A binder for this site on ribosome-binding factor A from Opitutaceae had to complement an uneven chemical surface. The target presented the aromatic ring of F52 in a loop, the hydroxyls of T32 and S50 on strands, and a helical stretch mixing the polar H21 and Q26 with the nonpolar V29. The complexes described here were computer models, and every binding outcome was a prediction drawn from them.

Target sequence: MSNRTIRIAELVQRELGTYLHTKYKQEAVAITVAGVEVAPDLKTGKVFFSIFGDDETVAERFRWLLRKRGELRRELAKHIKIKHSPDWVFQMDEAINRGNRVLDLLDDIDRADRDREKETNE

Starting nanobody, numbered sequentially along the chain: QVQLQESGGGLVQAGGSLRLSCAASGNTMSNGSRGWYRQAPGKEREFVAAIDIDGNAAYADSVKGRFTISRDNAKNTVYLQMNSLKPEDTAVYYCASSPERYWGQGTQVTVSS

Computed backbone of the complex, before any changes:
């Protein structure tokens, strides 16, 4: 792990958390950016979210985050001086809640299917 | 590593008030949300309230208007002021720090009719 990827991950975590809570206030109160991982080539990254709430609220808030991904990527690009913005994948941090686990599994299955189709060029 | 310690629970008559505290030690994330959950015997843990670093709060419908979450960042402590308590508020109350896997040991709140 390089110091550069660690610094980028910390910057993303801080800036994304600040942006969500400043712009969205009540809509983001229960949402925390729990961690960020950046690939060494800086082309991909993962943002892990922790969300307080009951199962239905957590699922709905995560779907809300997925709808905001384009905006959030654009905002991060303003603060992170790298040549190309990483392709950010949003994930729940440790799906302990049963409802979260089911929703994360469905999202992971759909993502894995898309990735397989890219690789096989079917 | 984060350690969380709840306090302030006890026995109170319906209509009464209690103030719970959650002190955190160790490194907490500065932009992380803090929260309270509760669990009654034989029931699943349910969300009660959350507060972000700016002091914005969210509440479960069952406690809105009666409970207030607040935080003191200098003391690394989160509070839950519980007013107009009802017997159905009886539970073990757990504080949580983000991510949710950091839980306290819990404090018992018992509301007698």
């Amino acid at each position: 792990m390089s110091n550069r990827t660690i610094r980028i991950a910390e910057l993303v975590q801080r800036e994304l958390g600040t942006y969500l809570h400043t712009k969205y206030k009540q809509e983001a109160v229960a949402i925390t950016v729990a961690g960020v991982e950046v690939a060494p080539d800086l082309k991909t990254g993962k943002v892990f979210f922790s969300i307080f709430g009951d199962d239905e609220t957590v699922a709905e808030r995560f779907r809300w985050l997925l709808r905001k991904r384009g905006e959030l990527r654009r905002e991060l690009a303003k603060h992170i001086k790298i040549k190309h913005s990483p392709d950010w994948v949003f994930q729940m941090d440790e799906a302990i809640n049963r409802g979260n686990r089911v929703l994360d599994l469905l999202d992971d299955i759909d993502r894995a299917d898309r990735d397989r189709e890219k690789e096989t060029n079917e | 590593q984060v350690q969380l310690q709840e306090s302030g629970g006890g026995l109170v008559q319906a209509g009464g008030s209690l103030r719970l505290s959650c002190a955190a030690s160790g490194n907490t994330m500065s932009n992380g949300s803090r929260g309270w959950y509760r669990q009654a015997p034989g029931k699943e843990r349910e969300f009660v309230a959350a507060i972000d670093i700016d002091g914005n709060a969210a509440y479960a419908d069952s406690v809105k208007g009666r409970f207030t979450i607040s935080r003191d960042n200098a003391k690394n402590t989160v509070y839950l002021q519980m007013n107009s308590l009802k017997p159905e508020d009886t539970a073990v109350y757990y504080c949580a720090s983000s991510p949710e896997r950091y839980w306290g040991q819990g404090t018992q709140v018992t509301v007698s009719s």

Initially, binder residues S33, Y37, F47, A50, A96 and S98 surrounded target F52, while CDR2 met target H21, Q26 and V29. Each mutant was compared with the reference, the best design up to that point.

S98G, in CDR3, increased predicted affinity and became the reference. The serine had rested against target T32 and F52, whereas glycine only grazed these and the nearby A34 and S50. Binder R101 also lost contact with target E94. Since less contact accompanied a better result, the gain may have come from relieved crowding or greater backbone freedom.

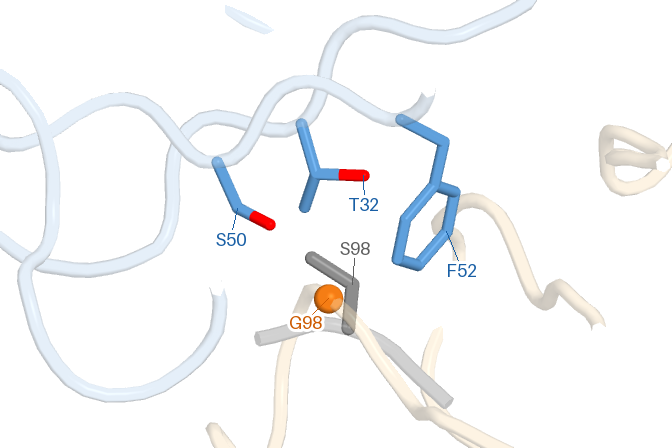
S98G beside target T32, S50 and F52, with the old side chain in gray, the new in orange and target residues in blue. These views use one predicted model apiece and draw its polar contacts as dashes; the text goes by what most predictions agree on, which may be fewer bonds.

D54H+G98T sharply decreased predicted affinity, leaving no reliable model of the complex. In the reference, D54 of CDR2 had hydrogen-bonded to target H21. Losing that carboxylate or putting a branched side chain at 98 could each have been responsible.

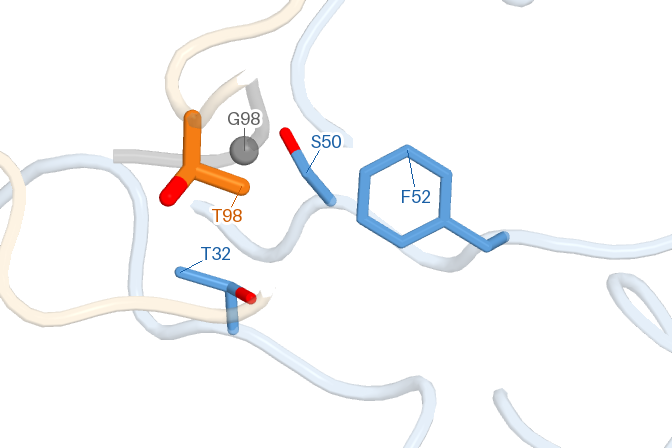
G98T with target T32, S50 and F52.

With R34W+G98Q, predicted affinity decreased. CDR1 position 34 only brushed target F52 as either residue. Glutamine 98 hydrogen-bonded to target T32 and S50 and lay against F52, but binder S33 lost its backbone hydrogen bond to T32. The new bonds may not have repaid that loss, although the two replacements were not tested separately.

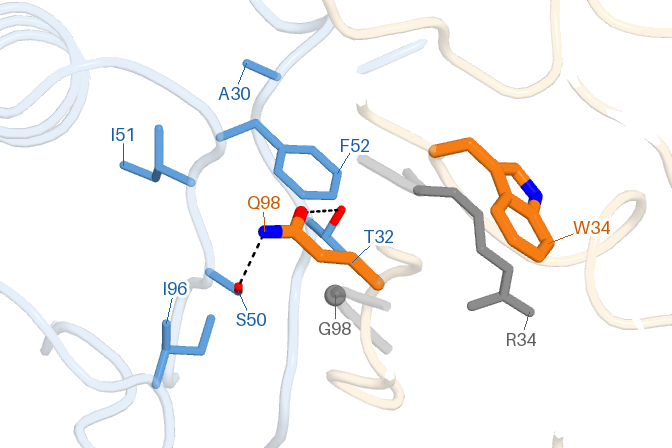
G98Q and R34W near target T32, S50, I51 and F52.

A58N, in CDR2, caused a large decrease in predicted affinity, and the binder could not be placed with confidence. The alanine had made only glancing contact with target V29. A larger, polar amide was perhaps hard to accommodate beside that nonpolar side chain.

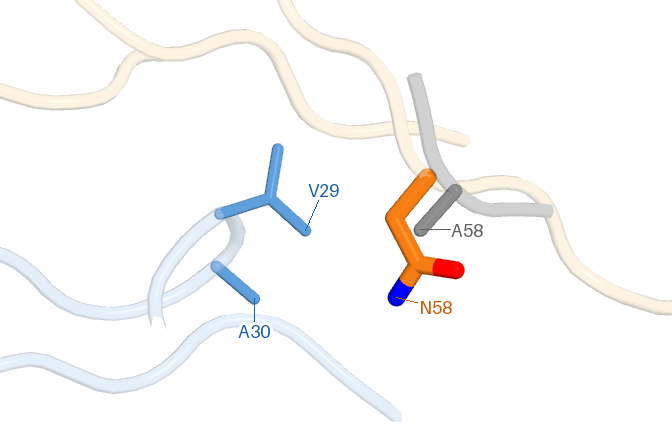
A58N beside target V29 and A30.

Predicted affinity also decreased steeply with A50G, which gave no dependable pose. The methyl group of this CDR2 alanine had nestled against target A30 and F52. Removing it probably left a gap beside the ring and may have loosened the binder's strand.

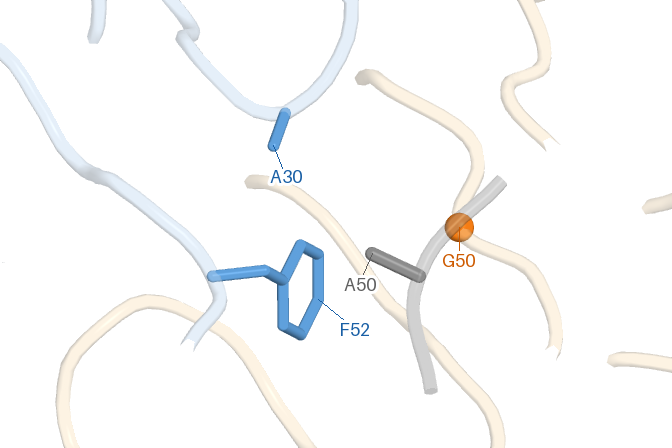
A50G with target A30 and F52.

S33F+Y102G greatly decreased predicted affinity, with no trustworthy complex to inspect. S33 of CDR1 had hydrogen-bonded to the backbone of target V29, bonded through its own backbone to T32, and touched F52. Y102 of CDR3 had merely skimmed target I96. Exchanging a small hydroxyl for a bulky ring was the likelier cause, but neither replacement was isolated.

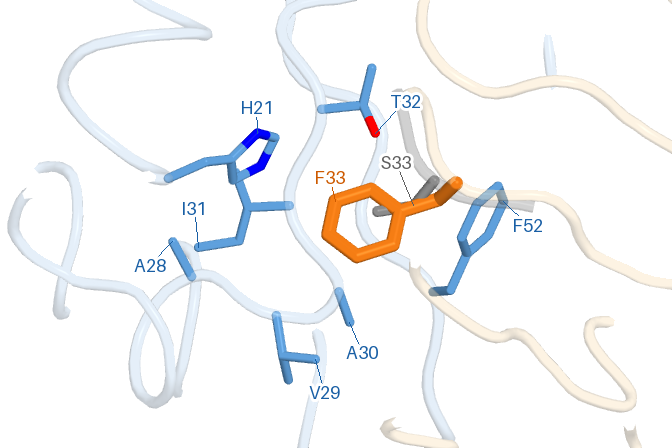
S33F among target V29, A30, T32 and F52.

P99T, in CDR3, increased predicted affinity and was carried forward. Both residues leaned on target T32, so their contacts did not explain the gain. Releasing proline's constraint may have let the loop settle, since the backbone of neighboring G98 hydrogen-bonded to target S50 in the new reference.

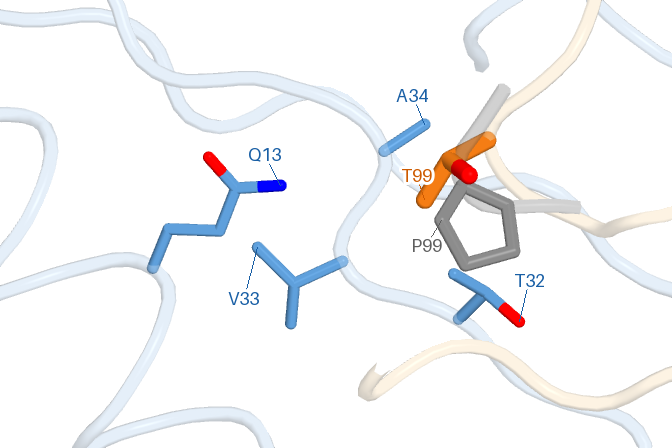
P99T near target T32, V33 and A34, with the old binder laid onto the new pose.

For G35V+G98W, predicted affinity decreased greatly and no convincing pose emerged. G35 of CDR1 had just reached target F52, and G98 had approached S50 closely enough for a backbone hydrogen bond. Added bulk at either glycine could have forced the surfaces apart.

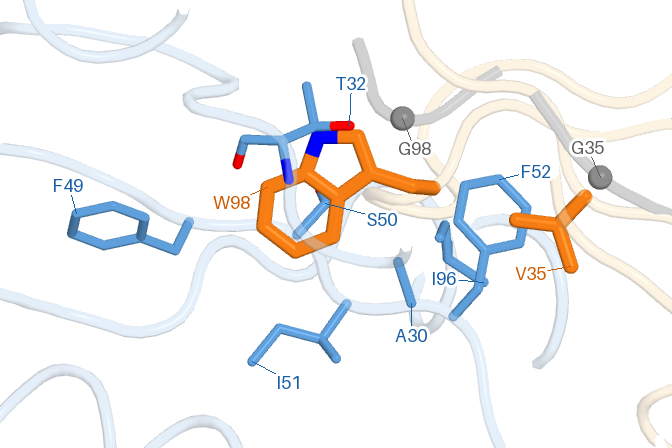
G98W and G35V near target T32, S50 and F52, with the mutant laid onto the earlier design's pose.

N56Y, in CDR2, increased predicted affinity and joined the reference. Asparagine had rested on target V29 alone, while tyrosine extended across K25 and Q26 as well. Its broad ring plausibly covered both the valine and the methylene groups of those long polar side chains.

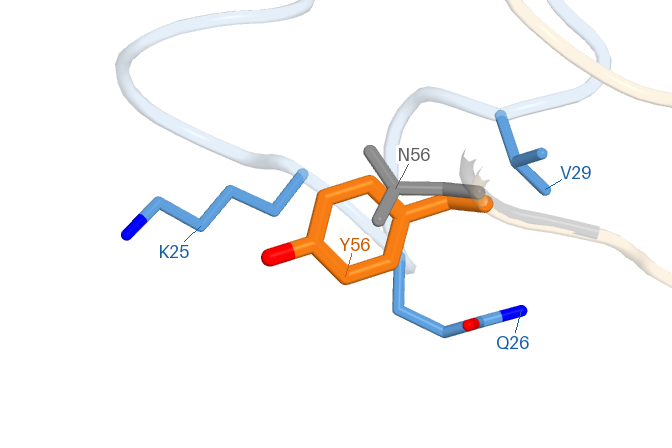
N56Y with target K25, Q26 and V29.

A decrease in predicted affinity followed D52Q in CDR2. Glutamine kept the hydrogen bond to target H21 but gave up contact with V29. Binder A57 lost its backbone hydrogen bond to target Q26, and binder E44 came near the like charge of target D55. These changes, suggesting a shifted fit, apparently outweighed a new salt bridge from binder D54 to target K25 and closer packing of binder A58 on V29.

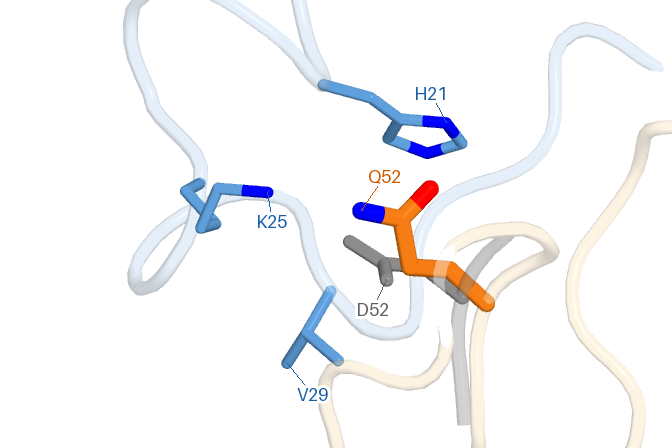
D52Q beside target H21, K25 and V29.

A58E strongly decreased predicted affinity. Glutamate pressed on target V29, which alanine had only grazed, and the bond from binder A57 to target Q26 disappeared. Together with A58N, this suggested that position 58 was poorly suited to larger polar side chains.

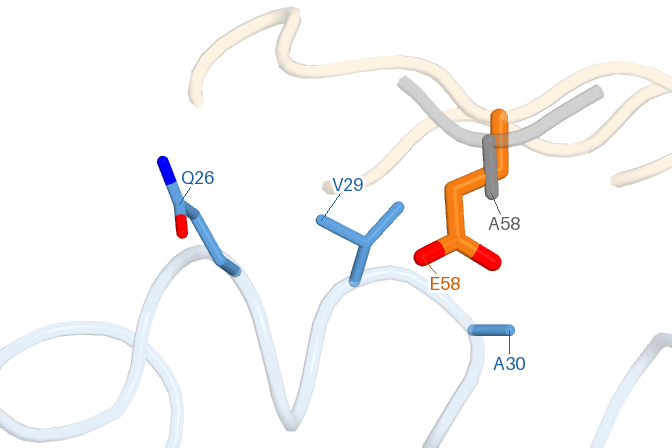
A58E with target Q26, V29 and A30.

A57V left predicted affinity essentially unchanged and was not retained. Both residues hydrogen-bonded to target Q26 through the backbone, an interaction that any similar side chain might be expected to allow.

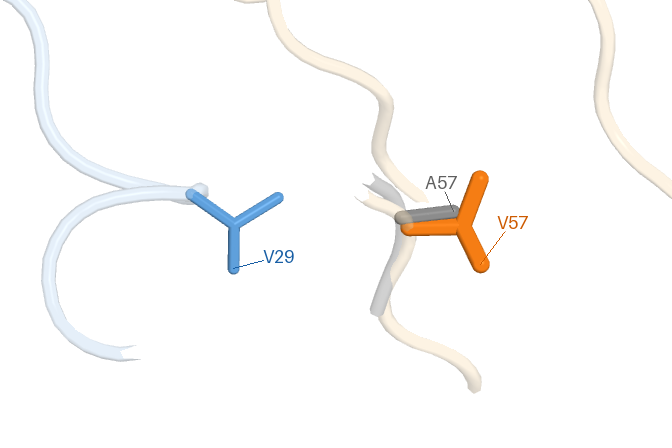
A57V near target V29.

G98Y produced a large decrease in predicted affinity. Where glycine had made light contact, tyrosine lay against target T32, S50, I51, F52 and I96 and hydrogen-bonded to target R98. Those contacts did not account for the loss, but this lone replacement supported the inference that position 98 had little room for a side chain.

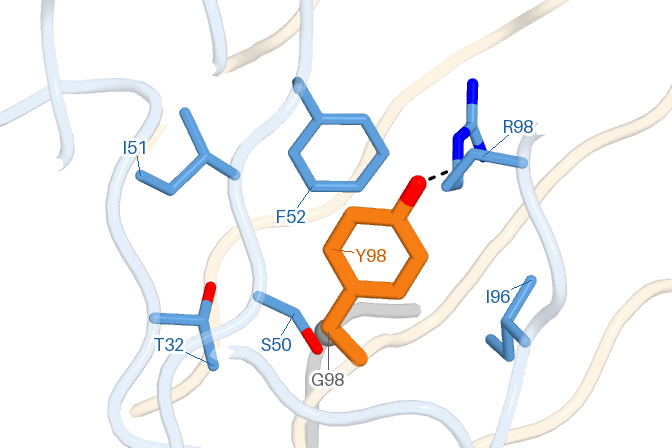
G98Y among target T32, S50, I51, F52, I96 and R98.

With I53P+D54Y in CDR2, predicted affinity increased, and both replacements entered the reference. I53 had lacked a steady contact, and D54 by then scarcely reached target H21. Proline now sat against H21, and tyrosine covered H21 and T22, although binder D52 lost its hydrogen bond to H21. Ring packing on the helix seemed to compensate, but the credit could not be divided between the two.

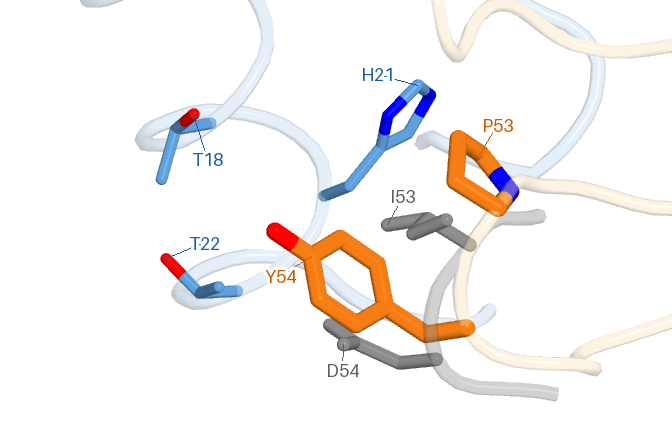
D54Y and I53P with target T18, H21 and T22.

G98I sharply decreased predicted affinity. Isoleucine contacted target T32 and A34 but forfeited the backbone hydrogen bond to S50. Binder T99 parted from target T32, and binder W103 from target I96, although binder D52 regained its bond to H21. The branched side chain probably pushed CDR3 away from the strands.

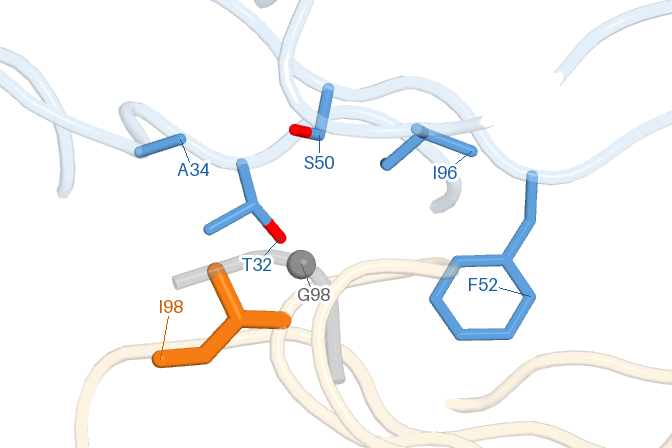
G98I near target T32, A34, S50, F52 and I96.

Predicted affinity stayed about level with R101I, in CDR3, and the reference was kept. Arginine had formed a salt bridge with target D93 and touched A95. Isoleucine instead rested on A95 and I96, while binder T99 lost contact with target T32. Nonpolar packing seemingly offset the missing charge pair.

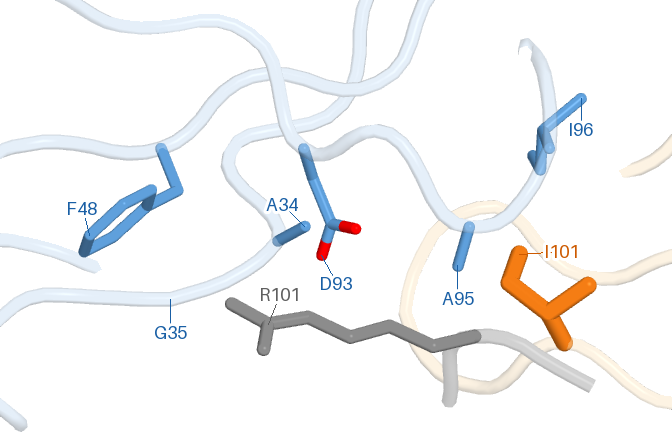
R101I with target D93, A95 and I96.

G35N+A96P led to a large decrease in predicted affinity. Asparagine 35 made firmer contact with target F52 than glycine had, but proline 96, in CDR3, lost most of alanine's contact with that ring. Binder Y56 gained contact with target Q26, while binder A57 lost its bond to Q26 and T99 its contact with target T32. Either replacement might have disturbed the fit around F52.

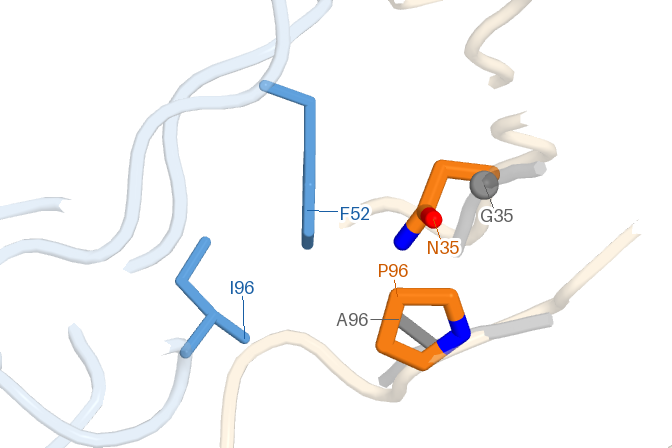
A96P and G35N beside target F52 and I96.

The best design overall combined I53P+D54Y+N56Y+S98G+P99T. Its interface was modeled with confidence, and its predicted affinity was far above that of the starting nanobody.

Final sequence: QVQLQESGGGLVQAGGSLRLSCAASGNTMSNGSRGWYRQAPGKEREFVAAIDPYGYAAYADSVKGRFTISRDNAKNTVYLQMNSLKPEDTAVYYCASGTERYWGQGTQVTVSS

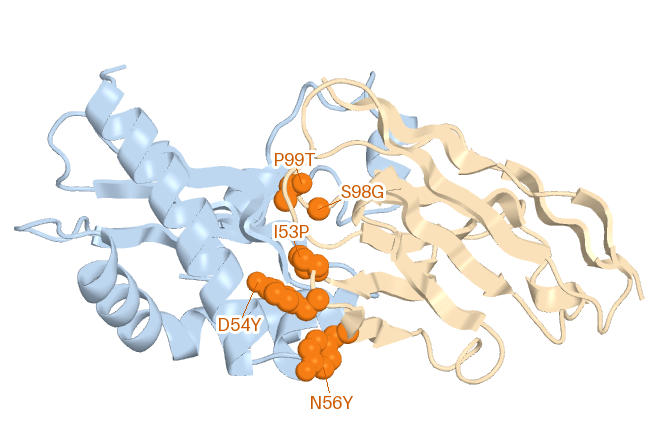
The whole final complex, with the target in pale blue, the binder in pale orange and side chains that differ from the start as orange spheres.

Taken together, the predictions favored a close fit around target F52, with the binder's aromatic Y37 and F47 alongside its small S33, A50 and A96. They favored glycine at 98, its backbone bonded to target S50, and threonine over proline at 99. Along the target's helical stretch they preferred rings: tyrosine at 56 over K25 and V29, and the P53 and Y54 pair against H21 and T22. Aspartate was preferred to glutamine at 52, while position 57 accepted alanine or valine and position 101 arginine or isoleucine.

The changes to avoid were added bulk at 98, larger polar side chains at 58 and removal of the methyl at 50. Enlarging binder residues 33, 35 or 96 was also suspect, though tested only in combination. Extra contacts tended not to help when they came at the cost of the backbone hydrogen bonds from binder S33, A57 or G98.